Target, the salicylate biosynthesis protein PchB from Nitrosocosmicus: MDVVDCSSLGEIRKNIDSIDMEIVSLLVKRGKYVQQAAKFKSDYSNIEDKKRVDDIIDKVTNYSRELNFDPTVIGKIYSFLIEVYIQFEKKKFLNP

Starting binder, a 114-residue nanobody: QVQLQESGGGLVQAGGSLRLSCAASGSISSDAFVGWYRQAPGKQREFVAISYQENSNAAGSVKGRFTISRDNAKNTVYLQMNSLEPEDTAVYYCNVEGVGYNYWGQGTQVTVSA

Structure prediction before any mutation:
Amino acid sequence: MDVVDCSSLGEIRKNIDSIDMEIVSLLVKRGKYVQQAAKFKSDYSNIEDKKRVDDIIDKVTNYSRELNFDPTVIGKIYSFLIEVYIQFEKKKFLNP
Amino acid sequence: QVQLQESGGGLVQAGGSLRLSCAASGSISSDAFVGWYRQAPGKQREFVAISYQENSNAAGSVKGRFTISRDNAKNTVYLQMNSLEPEDTAVYYCNVEGVGYNYWGQGTQVTVSA
Repeated sequence: MDVVDCSSLGEIRKNIDSIDMEIVSLLVKRGKYVQQAAKFKSDYSNIEDKKRVDDIIDKVTNYSRELNFDPTVIGKIYSFLIEVYIQFEKKKFLNP
Repeated sequence: QVQLQESGGGLVQAGGSLRLSCAASGSISSDAFVGWYRQAPGKQREFVAISYQENSNAAGSVKGRFTISRDNAKNTVYLQMNSLEPEDTAVYYCNVEGVGYNYWGQGTQVTVSA
């Protein structure tokens, strides 16, 4: 991970601002794939897939661990992220 | 924290109709999913019908017979159940769901006799 040592709060915030734009771009891309997934669901009750959710959480928390970052932080973020995207997918299922 | 109370269940002959009501203790968000689920003896709870804003969907087994609707003035959700069959016998639950919340009612028994 290329994280530079900053010498001021201003420098830190500039780096975070840049990273936030990359994060938003990836979240938008993820959302567009989630929207496509709704078309392949035959029944409202099939939109939420608990096995898939558990697999995602395991993957992202394991990856955070490999990167020497607290996996509970990543787990909390991804738990909420998945909840939001499931609701988004349900909306797209009902209103394509 | 919204409380949900179902009513309108009971005993009905096959081919008959019932209208279930679900009264909410407060306003239901326009961004909430409002639905009905049911659980028959010895089975898992299963999806019946869902509504989100002006759109709705129903399980294949009840499509064309059951219709979900709402009365915004009364904070009440309805399930109109027509052409009832013995296989529709179950406890019916009202559900209101959104990001960060998932509310369930206590259920109302529907029994359909041959």

The site is a mostly helical surface where the target's hydrophobic Y44, F80, V84 and L94 lie among polar E83, Q87, K90 and K91. Residues are numbered sequentially along each chain, without an antibody numbering scheme. Every structure and outcome here comes from prediction, and nothing was measured.

In the nanobody's CDR1, D31 forms a salt bridge with target K91, and F33 lies against Y44, Q87, K90, K91 and L94. Framework F47 meets target Y44 and S45, while I50, Y52 and N55 of CDR2 cover Y44, K91 and L94. In CDR3, E97, V99 and G100 engage the target helix running from F80 to K90. This design is the first baseline, and all mutations are in the binder.

## Candidate 1

I50K+Y52F+N55D scores far below the baseline. Originally, binder I50 rests on target Y44 and L94, Y52 on K91, and N55 on L94. The mutant has no reliable pose. Putting charges against a hydrophobic patch is a plausible cause, though the three CDR2 mutations cannot be separated.

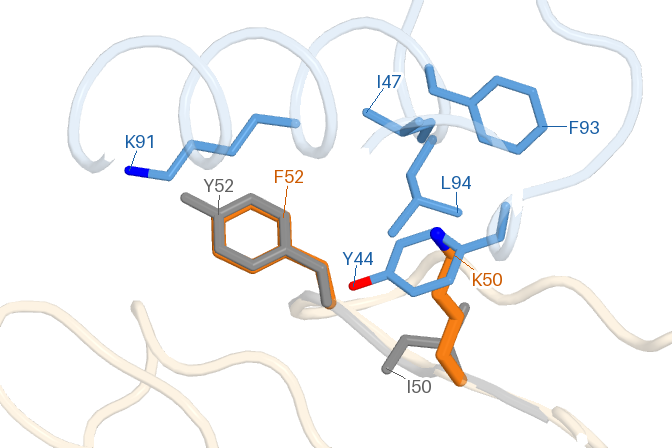
I50K and Y52F, laid onto the earlier design's pose near target Y44, K91 and L94, with old side chains gray, new ones orange and target residues blue. Throughout, dashed lines are the polar contacts of just the one model drawn; the discussion ignores those that don't recur across predictions.

## Candidate 2

With I50L+Y52V+G98D, predicted affinity is much lower, and the model cannot place the binder with confidence. Valine shortens the side chain that reached target K91, and leucine reshapes the one on Y44 and L94. Aspartate adds an acid in CDR3 where glycine only grazed the target's Q87 and acidic E83. Any of these could contribute.

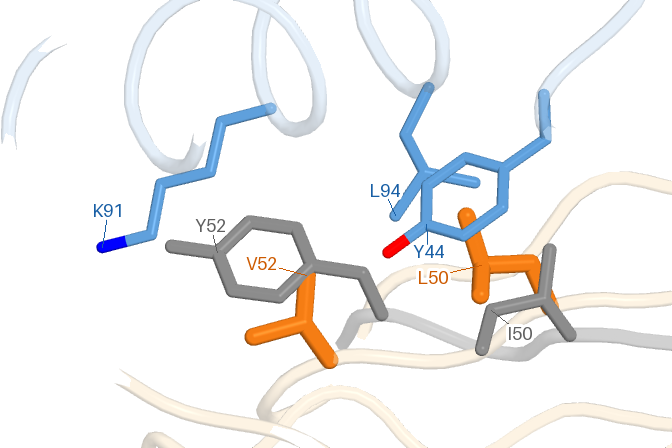
I50L and Y52V beside target Y44, K91 and L94.

## Candidate 3

I50V+G100K ranks about level with the baseline and is not kept. The smaller valine still reaches target Y44 and L94. At binder position 100, the backbone hydrogen bond to E83 gives way to lysine lying against F80. Both mutations may be harmless, or their effects may cancel.

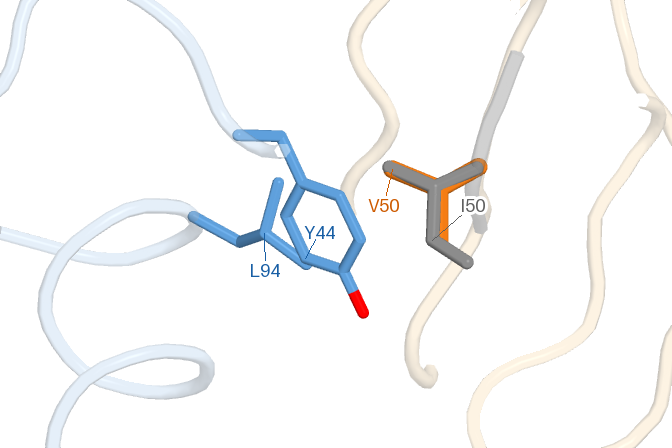
I50V beside target Y44 and L94.

## Candidate 4

F33I scores above the starting design and becomes the baseline. The phenylalanine spread across target Y44, Q87, K90, K91 and L94, whereas isoleucine touches just the lysines. Its neighbors gain: binder D31 adds a backbone hydrogen bond to K91, Y52 extends onto L94 and N95, and E97 is no longer close to the like-charged target E48. The ring probably crowded the interface, and a compact side chain lets the loops settle.

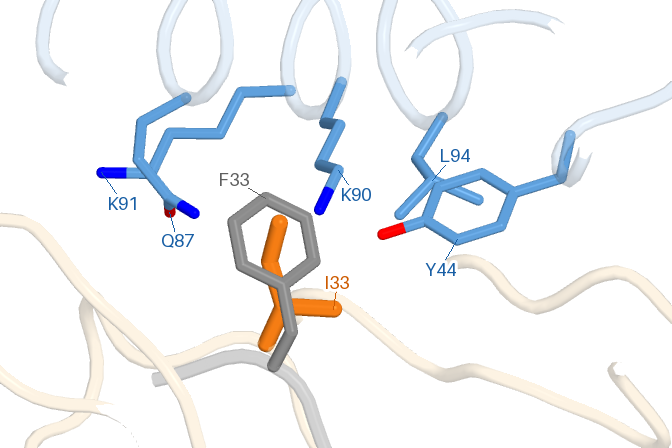
F33I among target Y44, Q87, K90, K91 and L94.

## Candidate 5

D31L lowers predicted affinity. This CDR1 position keeps its backbone hydrogen bond to target K91, but leucine cannot form the salt bridge. With the backbone interaction intact, the lost charge pairing is the likely cost, and aspartate stays.

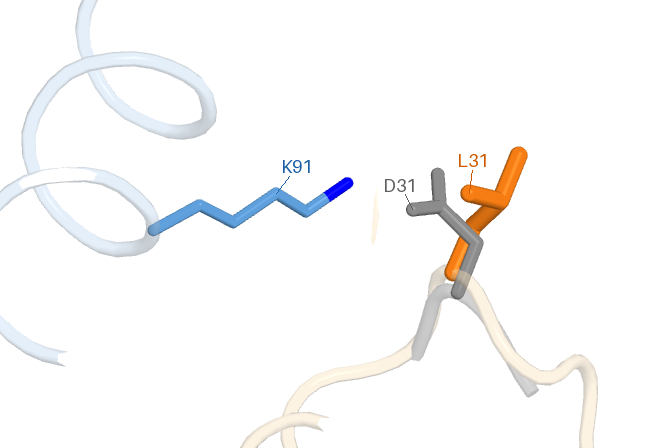
D31L next to target K91.

## Candidate 6

Y52W+N57H ranks higher, and both mutations enter the baseline. Tryptophan retains tyrosine's contacts with target K91 and N95 but leaves L94. Histidine sits on target F93, as asparagine did. Binder N55 now packs against N95 instead of hydrogen bonding to it, and D31 loses its backbone bond to K91. A broader ring along the lysine's carbon chain could help, as could an aromatic partner for F93, but neither mutation can take the credit alone.

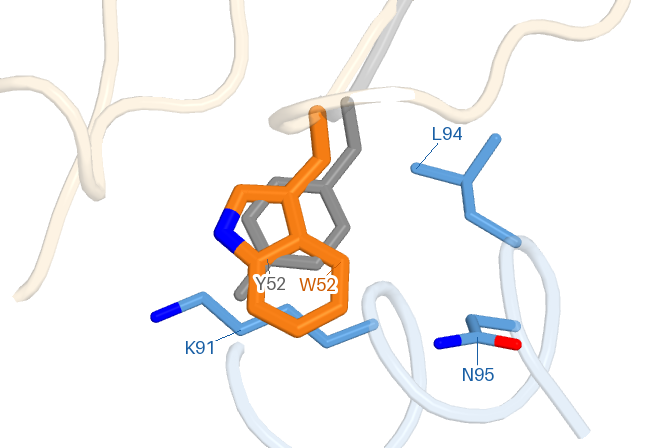
Y52W beside target K91, L94 and N95.

## Candidate 7

Predicted affinity is lower for V99T. In CDR3, valine nestles against target F80, V84 and Q87, while threonine holds only F80, and binder E97 loses its hydrogen bond to Q87. The two side chains are nearly the same shape, so the likely problem is a hydroxyl where the target favors a methyl group.

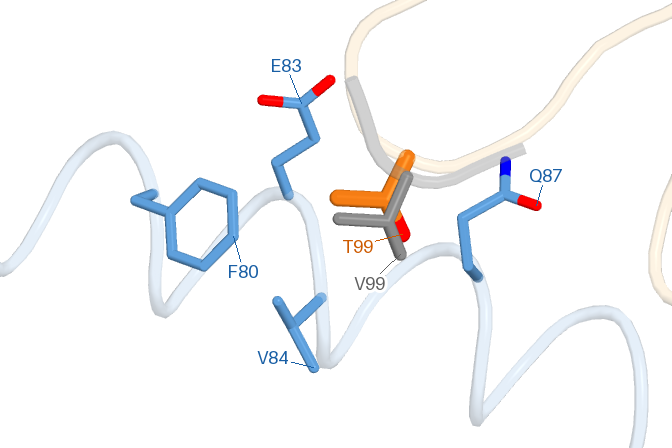
V99T facing target F80, E83, V84 and Q87.

## Candidate 8

W52L falls far below the baseline. Leucine touches target K91 and L94 but gives up tryptophan's contact with N95. Binder N55 comes away from L94 and N95, and I33 shifts from K91 to L94. New hydrogen bonds, from the D31 backbone to target K91 and from E97 to Y44, do not compensate. The large ring appears to support the seating of its neighbors as well as its own contacts.

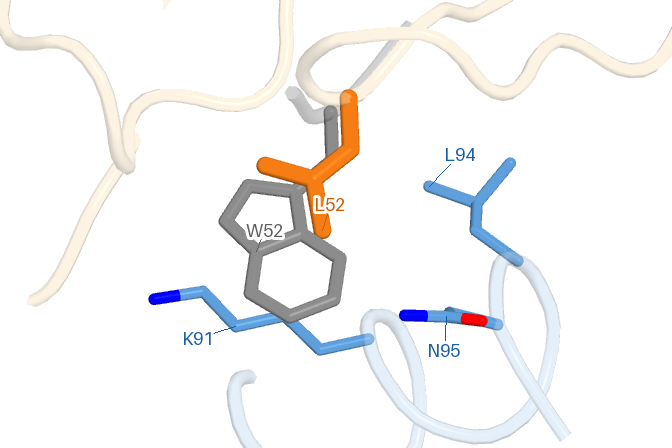
W52L beside target K91, L94 and N95.

## Candidate 9

I33M+I50L+N55S ranks much lower. Methionine keeps target K90 but loses K91, leucine covers Y44 and L94 as isoleucine did, and serine keeps L94 but loses N95. These modest contact changes do not readily explain so large a drop, and no single mutation can be blamed.

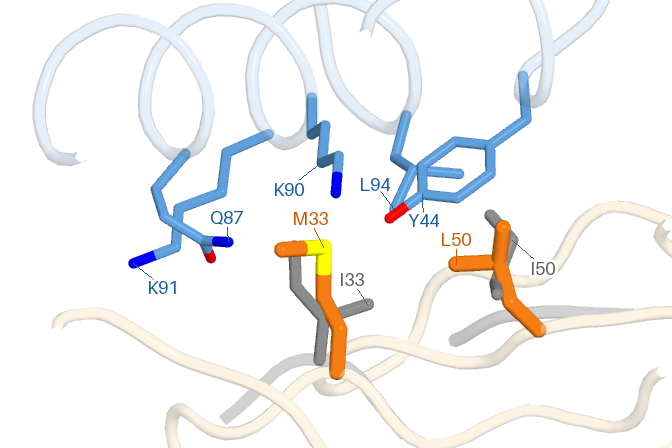
I33M and I50L near target Y44, K90, K91 and L94.

## Candidate 10

A32S leaves predicted affinity essentially unchanged. Neither alanine nor serine at this CDR1 position makes a lasting contact with the target, so the added hydroxyl presumably has little to act on. The baseline keeps alanine.

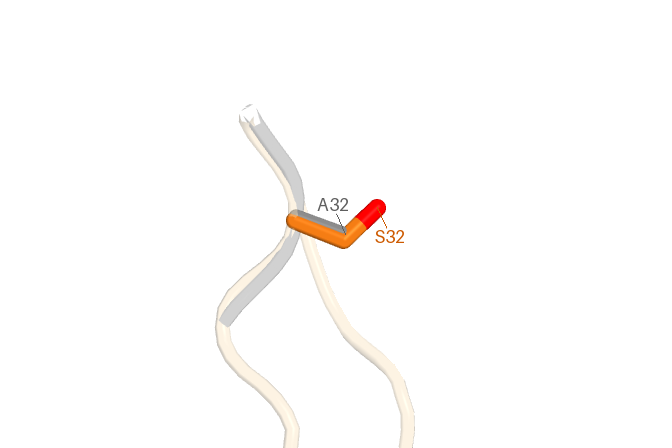
A32S, with no target residue close enough to be drawn.

## Candidate 11

For I33E+W52D+E97Y, the score is far below the baseline's, and no dependable pose emerges. Acids near target K90 and K91 might look attractive, but binder I33 packs against those lysines and W52 against K91 and N95. That nonpolar surface is removed, along with E97's salt bridge to K90 and hydrogen bond to Q87. Nearby opposite charges seem a poor substitute for these interactions.

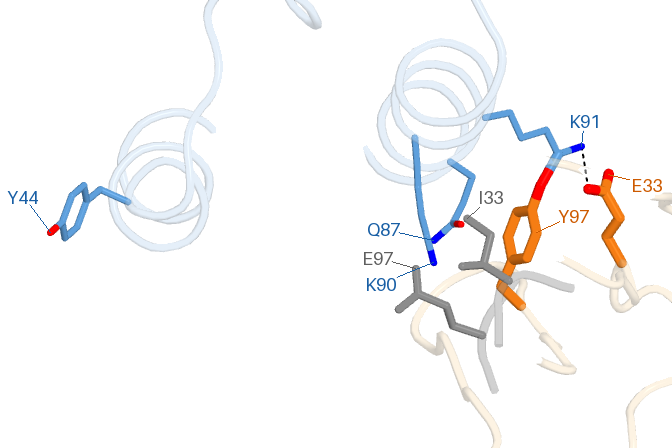
E97Y and I33E near target Y44, Q87, K90 and K91.

## Candidate 12

S56T scores about the same as the baseline and is set aside. Serine at this CDR2 position only brushes target L94, and the extra methyl group of threonine makes no firmer contact.

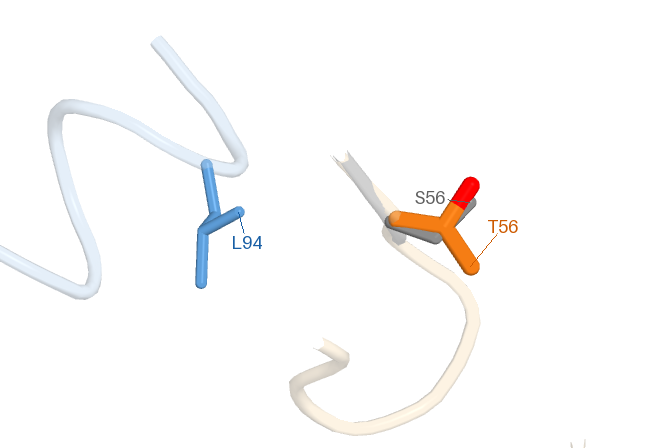
S56T near target L94.

## Candidate 13

The ranking also holds steady with S56A, which is not adopted here. Alanine skims target L94 just as serine does. Since adding a methyl and removing the hydroxyl both make little difference, binder position 56 seems indifferent among small side chains.

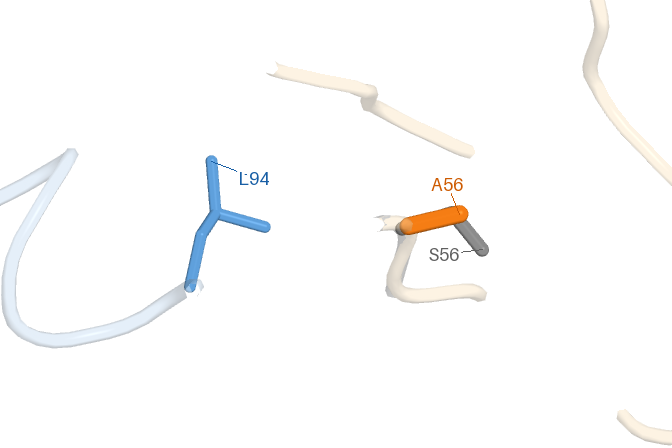
S56A near target L94.

## Candidate 14

I33L+S51N+S56A has higher predicted affinity, and all three mutations are carried forward. Leucine stays on target K90 and releases K91, while binder positions 51 and 56 lose their faint contact with L94. Elsewhere, binder D31 regains its backbone hydrogen bond to K91, and H57 reaches L94.

S56A was neutral alone, which points toward I33L, S51N or the combination. The benefit may be indirect, since the new contacts all belong to residues this candidate leaves unchanged.

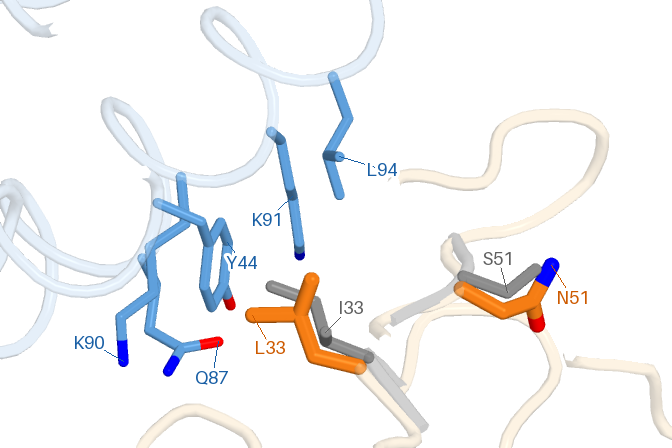
I33L and S51N near target Y44, K90, K91 and L94.

## Candidate 15

L33I+E97L+G98K ranks far lower, and its pose is too uncertain to read contacts from. Isoleucine at binder position 33 served in earlier baselines, so suspicion falls on CDR3. Leucine cannot reproduce E97's bonds to target Q87 and K90, and lysine brings bulk and charge where G98 scarcely met E83 and Q87.

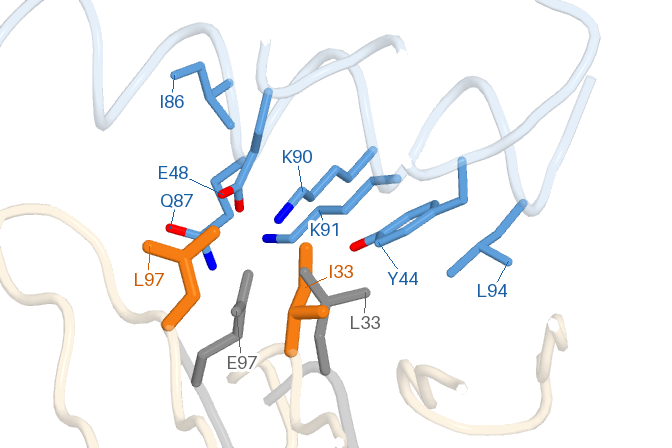
L33I and E97L near target Y44, Q87, K90 and K91.

## Candidate 16

D31Q+L33Y sends predicted affinity much lower, with no trustworthy placement on the target. Glutamine lacks the charge that paired binder D31 with target K91, and tyrosine puts a ring where leucine lay against K90. Both fit the lessons of D31L and F33I, although their shares of the loss are unknown.

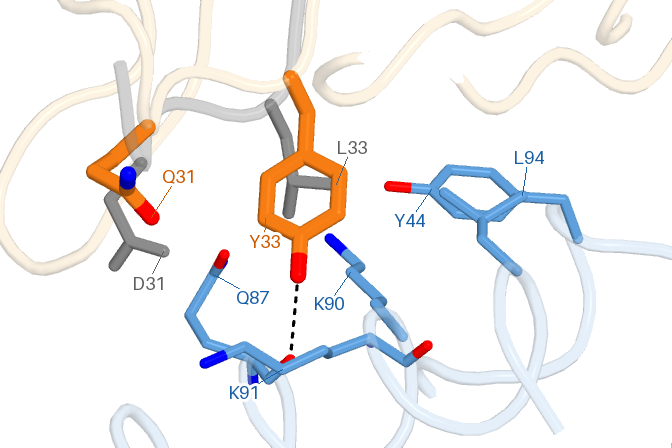
L33Y and D31Q near target Y44, Q87, K90 and K91.

## Candidate 17

I50P+V99I+Y101L scores well below the baseline, a large drop that leaves the pose unresolved. Proline removes a backbone NH and may distort the strand that presents binder position 50 to target Y44 and L94. Isoleucine adds bulk where V99 fitted against F80, V84 and Q87, and leucine replaces a tyrosine that hardly reached E83. Proline is the natural suspect, but it was not tried alone.

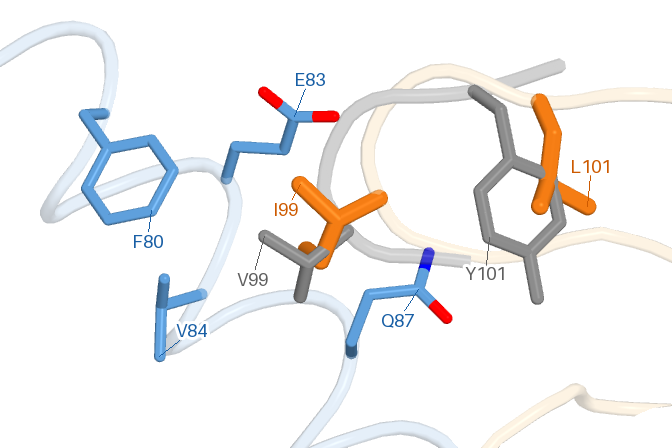
V99I and Y101L near target F80, E83, V84 and Q87.

## Candidate 18

With E97H, the design ranks far lower. Glutamate makes a hydrogen bond to target Q87 and a salt bridge to K90, while histidine makes only glancing contact with either. This single mutation suggests that the carboxylate anchors CDR3, and that its loss contributed to the results of the candidates carrying E97Y and E97L.

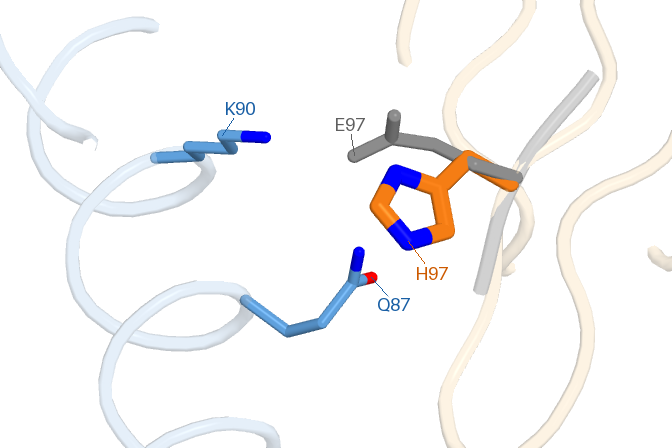
E97H facing target Q87 and K90.

## The resulting design

The best design is candidate 14, which carries F33L+S51N+Y52W+S56A+N57H relative to the start. It ranks far higher than the starting nanobody, and its interface is predicted with confidence.

Final binder: QVQLQESGGGLVQAGGSLRLSCAASGSISSDALVGWYRQAPGKQREFVAINWQENAHAAGSVKGRFTISRDNAKNTVYLQMNSLEPEDTAVYYCNVEGVGYNYWGQGTQVTVSA

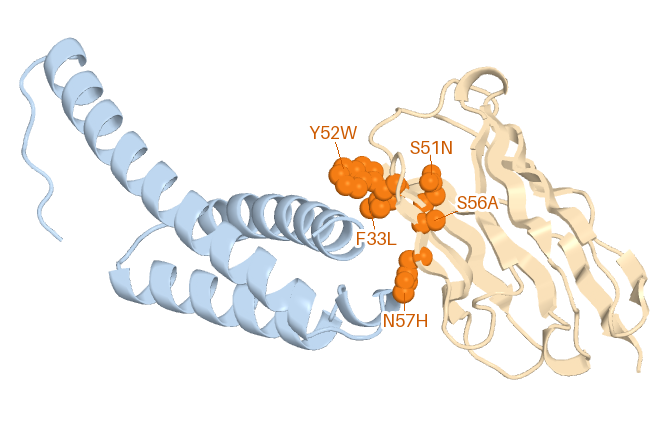
The whole final complex, with the target pale blue, the binder pale orange and the side chains that differ from the start as orange spheres.

## What this target wants

The predictions favor an acid for each of the target's two interface lysines: binder E97 for K90, with a hydrogen bond to Q87, and D31 for K91. Between these acids, binder position 33 does best with a branched aliphatic side chain, leucine or isoleucine, lying against K90.

In CDR2, the predictions favor a large aromatic at position 52, with tryptophan against target K91 and N95. Binder I50 covers target Y44 and L94, and valine appears tolerable there; framework F47 also rests on Y44. Binder N55 and H57 complete the cover of target F93, L94 and N95, although neither was tested alone. In CDR3, the nonpolar V99 suits target F80, V84 and Q87, with the G100 backbone bonded to E83. Binder positions 32 and 56 accept the small substitutions tried.

The predictions argue against removing either acid, restoring a ring at binder position 33, shrinking W52 or making V99 polar. Charges in place of the packing residues at 33, 50 and 52, and proline at 50, also look unfavorable, though that evidence comes only from combined mutations.